The target is a 2'-5' RNA ligase family protein from Clostridiaceae.

Target sequence: MKRYCVIARFDEETDSLFSKWKDKAYSMQKNHYADKPWPPHMTIAAYEDIDEIVLCSWTMEYVKAKRQLPIQFNSLGVYTHGEALDTDVIYVNPCSSLSLVDFYYGFHEKLDEYCGTLGFEYSAKCGNPVFHSTLSICNKNDFNNVFDYLRDNFIATSGRIVALEVYEIPFRLINRFDLIND

Starting binder, a 68-residue minibinder: MSKEDKIVAQLKKIYEEEYKNDPDAGEKFELENVKKSLEKAGYDVEKEFTDEEIEDAINRFFREFFSF

Folding the sequences together gives this model.
Amino acid sequence: MKRYCVIARFDEETDSLFSKWKDKAYSMQKNHYADKPWPPHMTIAAYEDIDEIVLCSWTMEYVKAKRQLPIQFNSLGVYTHGEALDTDVIYVNPCSSLSLVDFYYGFHEKLDEYCGTLGFEYSAKCGNPVFHSTLSICNKNDFNNVFDYLRDNFIATSGRIVALEVYEIPFRLINRFDLIND
Amino acid sequence: MSKEDKIVAQLKKIYEEEYKNDPDAGEKFELENVKKSLEKAGYDVEKEFTDEEIEDAINRFFREFFSF
Repeated sequence: MKRYCVIARFDEETDSLFSKWKDKAYSMQKNHYADKPWPPHMTIAAYEDIDEIVLCSWTMEYVKAKRQLPIQFNSLGVYTHGEALDTDVIYVNPCSSLSLVDFYYGFHEKLDEYCGTLGFEYSAKCGNPVFHSTLSICNKNDFNNVFDYLRDNFIATSGRIVALEVYEIPFRLINRFDLIND
Repeated sequence: MSKEDKIVAQLKKIYEEEYKNDPDAGEKFELENVKKSLEKAGYDVEKEFTDEEIEDAINRFFREFFSF
């Protein structure tokens, strides 16, 4: 069974800044997880057992007439994983503006039946998303040092969502669909 | 360890031993290959796990370890 996600990508300046933070956070840890190949992003959806052409067609249709979306980042957050992984996720939290919420749920007008257990937390059916852009999957032993770096260097950031990308999970980029830049 | 935690621990080994050095080895995370890996590790897969339990653990691993 193939697994896919749809991620929102940011403007070049935001992408570069978040990449800098992600790279430093990664280098500070002795043990690493499989998060390094991800560029800066916010996940919109994840799916299982879906036709790749159907997913790409909807994603293209959704973005082709939409303008780039302003997005504000003003806080850091943390959530934890289960015992088997023994990690924390440190992320940047975007403001849940009306336009961001509308964009997010507009995308979920279709394909929500394919979320399964993989993508349930992103689904419209769940209706309880935690909007986030991951900076680090951090092992417990390095957490304080990584978090101190990110906290001390964090600045509020005004960016834009510029594209949606479809990936086959883990890390195979299928297509990128640009929003209108005007 | 829970059933899910046993499976996830084995999925981490597949990543470290096979995928990390060959990113084209993504098929190693398909259900039948995960079953083979669990049997190789000494589990009686048919007795200890259902297909649903293994698929749910693969999905958890994809969410938490690859962290899309």

Every structure and binding effect described here was computed from structure-based predictions; none was measured in the laboratory.

## Variant 1: Glu55Ser/Asn59Tyr

This variant carried two substitutions on the binder's third helix, Glu55Ser and Asn59Tyr. Together they were predicted to diminish binding, so the starting design remained the current lead. Glu55 had formed a salt bridge with the target's Arg3, and Ser55 made no steady contact with the target. Asn59 had hydrogen-bonded to target residues Arg3, Glu48 and Thr117 while resting against Leu118; Tyr59 kept only nonpolar contact with Thr117 and Leu118. The likely reason is the loss of polar partners for Arg3, though the pair cannot show which substitution mattered more.

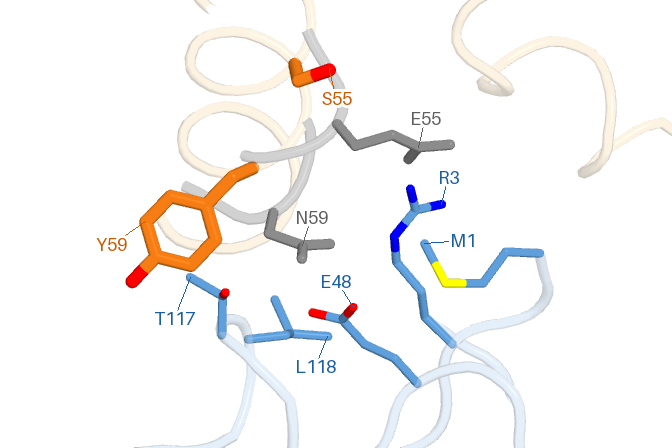
Close-up of Glu55Ser/Asn59Tyr, with the old side chains in gray, the new ones in orange and the target's Met1, Arg3, Glu48, Thr117 and Leu118 in blue. These views use one predicted model apiece and draw its polar contacts as dashes; the text counts only contacts that most of the models share.

## Variant 2: Phe62Asp/Phe68Gln

Here Phe62Asp, on helix 3, was combined with Phe68Gln, at the binder's C-terminal end. The modelled interface deteriorated severely, and the lead was unchanged. Phe62 had lain against the target's Arg3 and Ile169. Phe68 had filled a largely nonpolar site formed by Cys5, Trp38, Thr43, Ala46, Leu118, Tyr122 and Ile169, and its backbone had hydrogen-bonded to His41 and Thr43. With both replaced, the prediction no longer gave a trustworthy placement, so no new contacts can be read. A reasonable inference is that polar side chains are poor substitutes for two buried aromatic rings, but the two effects cannot be separated.

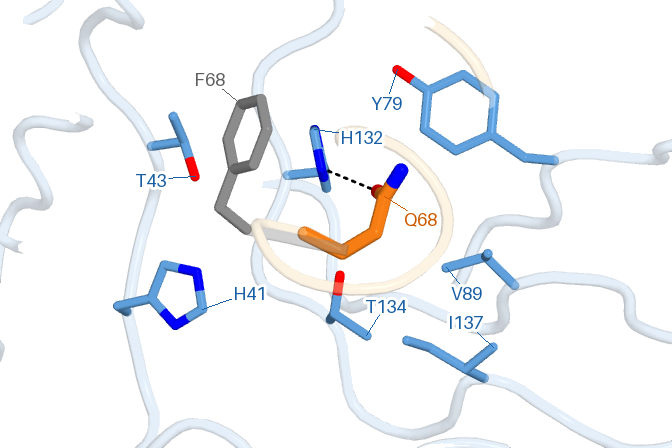
Close-up of Phe68Gln, with the target's His41, Thr43, Tyr79, Val89, His132, Thr134 and Ile137.

## Variant 3: Phe68Leu

The next variant made a single, milder substitution at the same C-terminal residue, Phe68Leu. Predicted affinity stayed about the same, and the current lead was kept. Leu68 still touched the target's Trp38, Leu118, Tyr122 and Ile169, but gave up Cys5, Thr43 and Ala46. Its backbone hydrogen bonds moved from His41 and Thr43 to Tyr122 and His132, while the neighboring Ser67 gained a hydrogen bond to Thr134. Leucine is smaller than phenylalanine but also nonpolar, which probably explains why much of the site remained occupied.

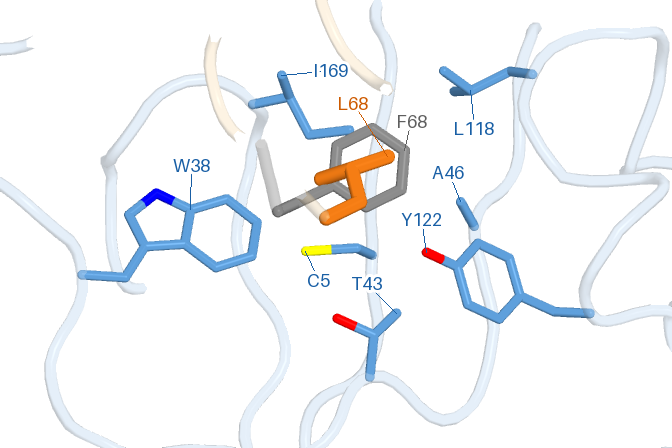
Close-up of Phe68Leu, with the target's Cys5, Trp38, Thr43, Ala46, Leu118, Tyr122 and Ile169.

## Variant 4: Asp5Pro

Asp5Pro changed a residue near the start of the binder's first helix. The substitution was expected to hurt binding, and the lead stayed as it was. Asp5 had sat close to the target's Glu83, an unfavorable pairing of like charges, whereas Pro5 rested on Ala84. Removing that repulsion should have helped by itself. Farther along, however, Tyr15 lost Ala34, Tyr19 lost Pro170, and Glu55 lost its salt bridge with Arg3. These distant losses probably outweighed the local relief, though the contacts do not show how the substitution caused them.

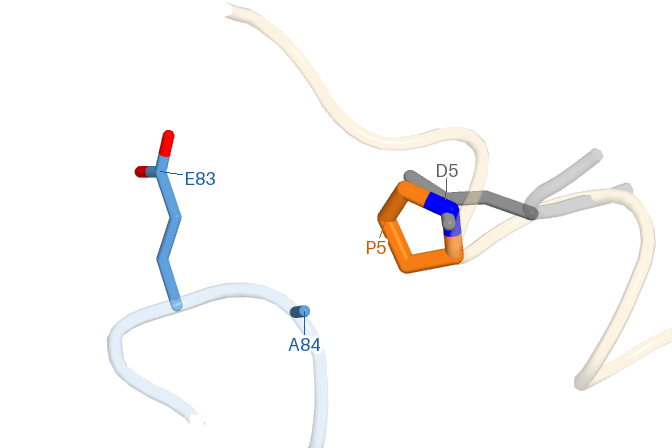
Close-up of Asp5Pro, with the target's Glu83 and Ala84.

## Variant 5: Glu55Gln/Ser67Leu

This variant joined Glu55Gln on helix 3 to Ser67Leu in the C-terminal loop. It was predicted to diminish binding greatly and was not carried forward. In the lead, Glu55 paired with the target's Arg3, and the small Ser67 sat against Ile137. The new complex could not be placed reliably, so there are no replacement contacts to compare. Glutamine is close in size to glutamate but has no charge, so losing the ionic attraction to Arg3 may have contributed. The bulkier Leu67 may have done so too; the variant does not isolate either one.

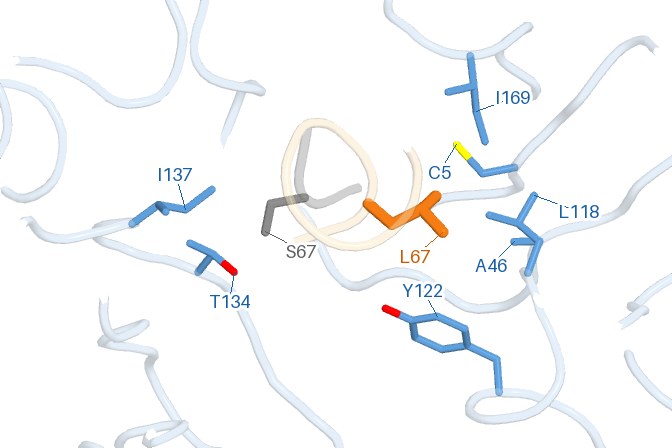
Close-up of Ser67Leu, with the target's Cys5, Ala46, Leu118, Tyr122, Thr134, Ile137 and Ile169.

## Variant 6: Asn59Tyr

Asn59Tyr was now tried alone, with Glu55 left in place. Predicted affinity decreased, and the current lead stood. As before, Tyr59 touched the target's Thr117 and Leu118 but lacked asparagine's hydrogen bonds to Arg3, Glu48 and Thr117. The binder also shifted: Glu55 lost its salt bridge with Arg3, even though Glu55 itself was unchanged, while Asp24 gained one with Arg172. The larger, mostly aromatic side chain probably suits this polar spot less well than a compact amide. This result shows that the tyrosine substitution is enough to weaken the modelled complex without any change at Glu55.

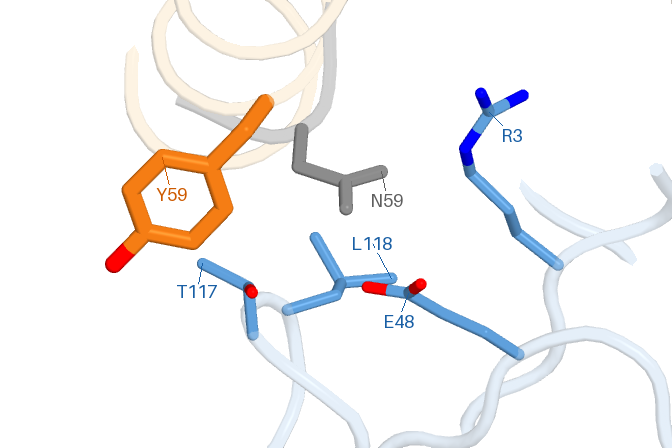
Close-up of Asn59Tyr, with the target's Arg3, Glu48, Thr117 and Leu118.

## Variant 7: Asp22Asn

Asp22Asn replaced a charged residue with a neutral one of similar size in the loop after helix 1. The modelled interface improved, and this variant became the current lead. Neither Asp22 nor Asn22 steadily touched the target. Elsewhere, Phe29 reached Pro170, Glu55 reached Met1, and the backbone of Phe65 hydrogen-bonded to that of Ala34; Val8 lost Ala84, and Phe66 lost Phe171. The contacts do not explain how a residue away from the interface produced the gain.

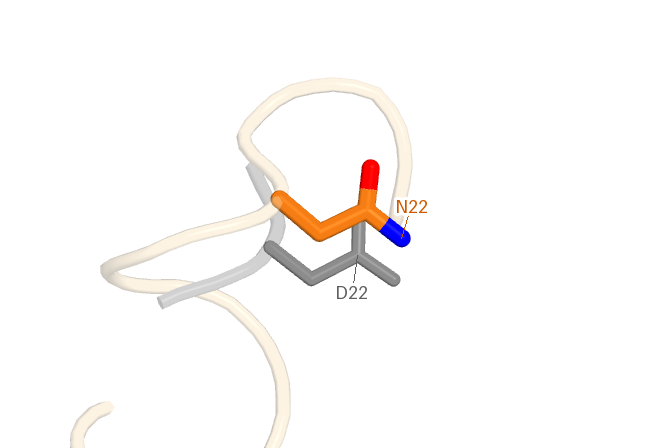
Close-up of Asp22Asn, where no target residue is close enough to be drawn.

## Variant 8: Ile58Tyr

On helix 3, Ile58Tyr exchanged a medium-sized aliphatic side chain for a larger aromatic one bearing a hydroxyl group. This was expected to hurt binding badly, and the lead carrying Asn22 was retained. Ile58 had rested against the target's Arg3. No dependable arrangement was predicted for Tyr58, so its contacts cannot be described. Its extra bulk may have been hard to accommodate beside Arg3, but that is only an inference from size.

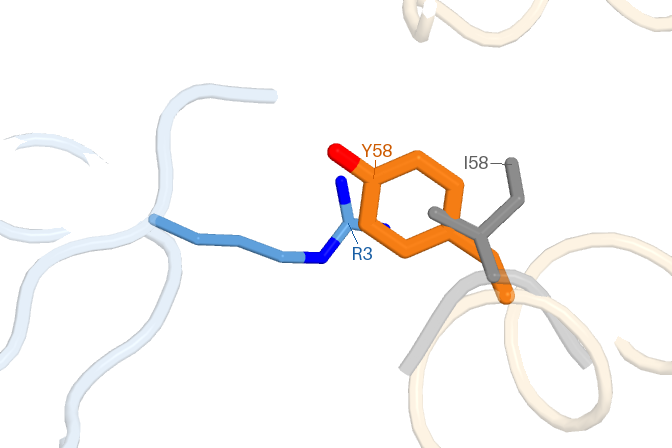
Close-up of Ile58Tyr, with the target's Arg3.

## Variant 9: Phe65Leu

Phe65Leu trimmed an aromatic residue near the end of helix 3. The variant was predicted to bind less well than the current lead, which therefore did not change. Phe65 had contacted the target's Tyr33, Ala34 and Leu85, with a backbone-to-backbone hydrogen bond to Ala34. Leu65 kept Tyr33 and Leu85 but lost both interactions with Ala34. Tyr15 also lost Ala34, and Phe68 lost Thr43, despite new contacts by Val8 and Glu64. Leucine is nonpolar too, so the smaller side chain, rather than any change in polarity, is the likelier cause.

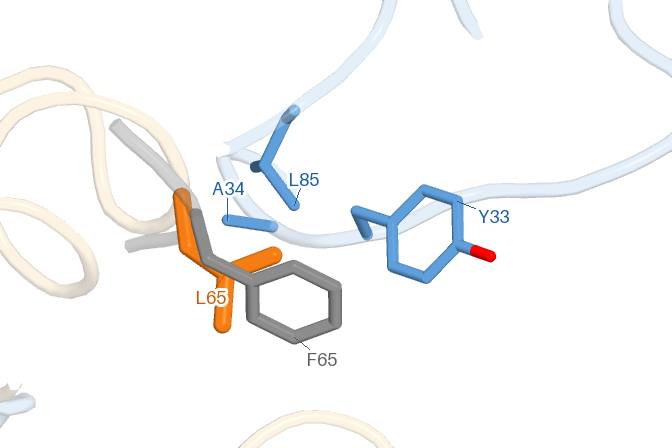
Close-up of Phe65Leu, with the target's Tyr33, Ala34 and Leu85.

## Variant 10: Tyr43Phe/Phe66Val

Two substitutions were made together: Tyr43Phe, in a loop away from the target, and Phe66Val, near the end of helix 3. The pair was predicted to boost binding and became the current lead. Residue 43 made no steady target contact before or after. Phe66 had touched Ala34 and Pro170; Val66 touched Trp38, Pro170 and Phe171 and kept the backbone hydrogen bond to Trp38. On helix 1, Tyr15 and Tyr19 both gained contact with Phe171, and Tyr19's side chain hydrogen-bonded to that residue's backbone. The smaller valine may have left room for this rearrangement, but Tyr43Phe could also have contributed.

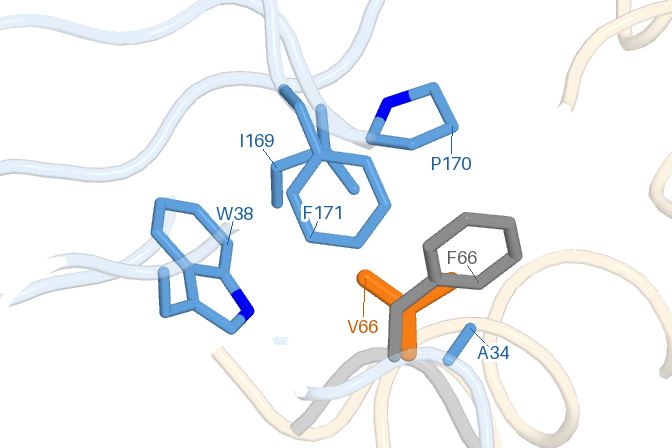
Close-up of Phe66Val, with the target's Ala34, Trp38, Ile169, Pro170 and Phe171.

## Variant 11: Tyr19Lys/Ser67Ala

Tyr19Lys on helix 1 was paired with Ser67Ala in the C-terminal loop. The modelled interface held roughly level with the current lead, which was kept. Tyr19 had contacted the target's Pro170 and Phe171, with a hydrogen bond to the backbone of Phe171. Lys19 lost all of this and came only marginally near Lys36, a residue of like charge. Ala67 still rested on Ile137, as serine had. Ala25 gained contact with both Pro170 and Phe171, which may have offset part of the loss, although the separate effects of the two substitutions remain unknown.

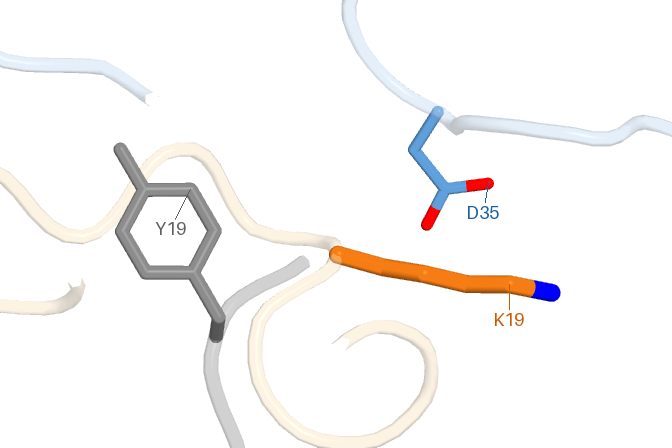
Close-up of Tyr19Lys, with the old binder laid onto the new pose and the target's Asp35 shown.

## Variant 12: Phe68Leu

Phe68Leu was tested again, this time in the lead carrying Asn22, Phe43 and Val66. Predicted affinity decreased, and the phenylalanine stayed. It had touched the target's Cys5, Trp38, Thr43, Ala46, Leu118, Tyr122 and Ile169, with a backbone hydrogen bond to Thr43. Leu68 retained only Tyr122. Leucine had kept more of these contacts in the starting design, so its effect depends on the surrounding sequence. The likely inference is that its smaller side chain fills the site less securely.

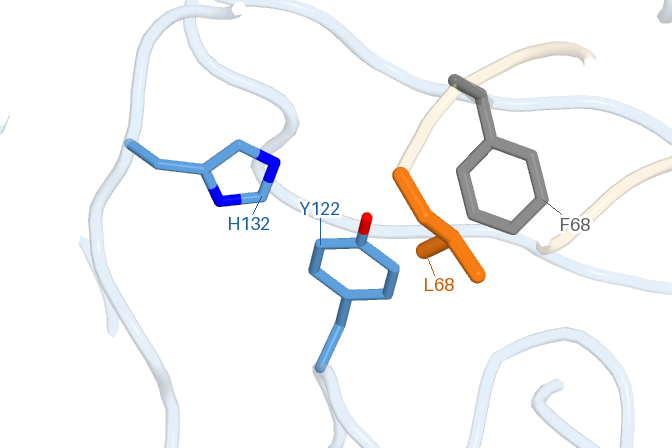
Close-up of Phe68Leu, with the old binder laid onto the new pose and the target's Tyr122 and His132 shown.

## Variant 13: Val66Ile

Val66Ile added a little aliphatic bulk near the end of helix 3. Binding was predicted to be essentially unchanged, so valine remained in the current lead. Both side chains touched the target's Trp38, Pro170 and Phe171, and both residues kept the backbone hydrogen bond to Trp38. Valine and isoleucine are similarly nonpolar, which fits the neutral result.

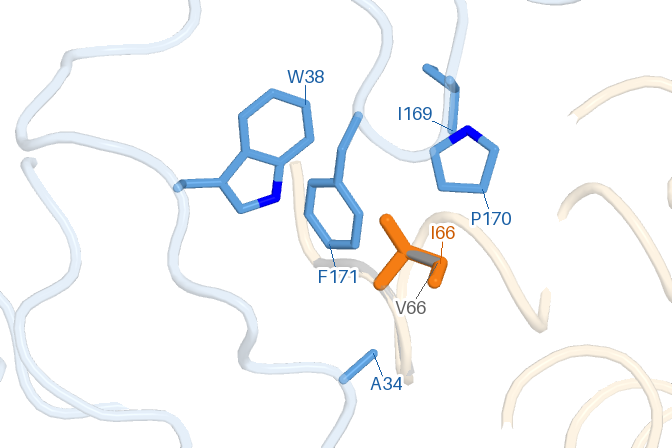
Close-up of Val66Ile, with the target's Ala34, Trp38, Ile169, Pro170 and Phe171.

## Variant 14: Asn21Gly/Arg63Ile

This variant combined Asn21Gly, in the loop after helix 1, with Arg63Ile, on helix 3. Together they were expected to help binding, and the result became the current lead. Residue 21 touched nothing on the target before or after. Arg63 had hydrogen-bonded to the backbone of Thr117 and rested on Leu118; Ile63 kept only Leu118. Near the glycine, Pro23 gained contact with Arg172, and Asp24 formed a salt bridge with it. Nonpolar isoleucine is a natural match for Leu118, and the new ionic pair may also have helped, but the variant does not divide the gain between its substitutions.

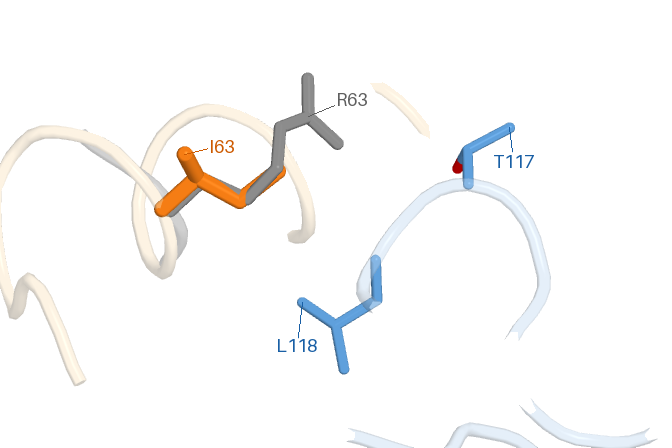
Close-up of Arg63Ile, with the target's Thr117 and Leu118.

## Variant 15: Tyr19Trp/Asn59Arg

The two substitutions here were Tyr19Trp on helix 1 and Asn59Arg on helix 3. The modelled interface deteriorated sharply, and the current lead was kept. Trp19 still touched the target's Pro170 and Phe171 but lost tyrosine's hydrogen bond to the backbone of Phe171. Arg59 formed a salt bridge with Glu48 and touched Thr117 and Leu118, yet lost the hydrogen bond to Arg3. Glu55 also lost its contact with Met1 and its backbone hydrogen bond to Arg3. A positive charge at residue 59 probably suits the neighborhood of Arg3 poorly, though Tyr19Trp may share responsibility.

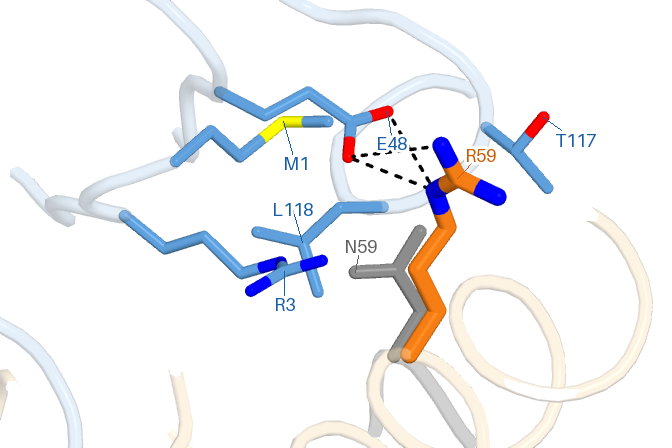
Close-up of Asn59Arg, with the target's Met1, Arg3, Glu48, Thr117 and Leu118.

## What this target wants from a binder

The best design overall was the one from variant 14, carrying Asn21Gly/Asp22Asn/Tyr43Phe/Arg63Ile/Phe66Val. It was predicted to bind far better than the starting design.

Final binder: MSKEDKIVAQLKKIYEEEYKGNPDAGEKFELENVKKSLEKAGFDVEKEFTDEEIEDAINRFFIEFVSF

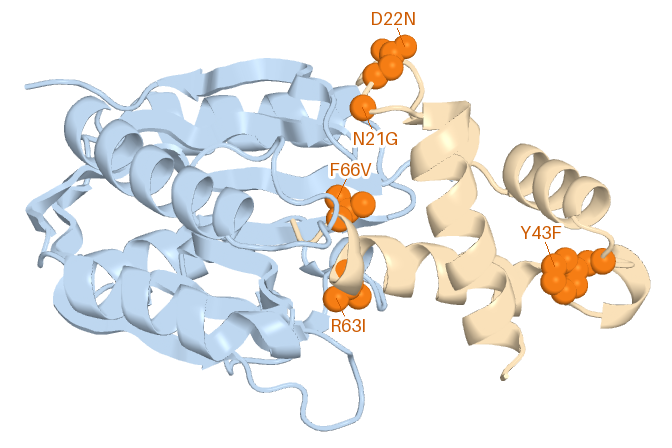
The whole final complex, with the target in pale blue, the binder in pale orange and the side chains that differ from the start as orange spheres.

The predictions favor a C-terminal helix and tail that join nonpolar contacts to a few well-placed polar ones. At residue 68, phenylalanine is the safest choice for the site around Trp38, Leu118, Tyr122 and Ile169: leucine was neutral in one background and harmful in another. Phenylalanine is also favored at 65, beside Tyr33 and Ala34. At 66, valine and isoleucine appear interchangeable next to Trp38, Pro170 and Phe171.

Around the target's Arg3, the predictions favor asparagine at 59, where tyrosine failed alone and arginine failed in a pair. They also favor keeping isoleucine at 58 rather than tyrosine. Glutamate at 55 offers Arg3 an opposite charge, but its replacements were tested only in pairs. The same caution applies to phenylalanine at 62 and isoleucine at 63. Residue 67 tolerated alanine in one pair, while leucine appeared in a pair that failed badly.

On helix 1, tyrosine at 19 makes good contacts with Pro170 and Phe171, yet the neutral lysine pair suggests that it may not be essential. Proline at 5 is best avoided. Finally, the gain from Asp22Asn shows that residues away from the interface deserve attention, even when their contacts cannot explain why.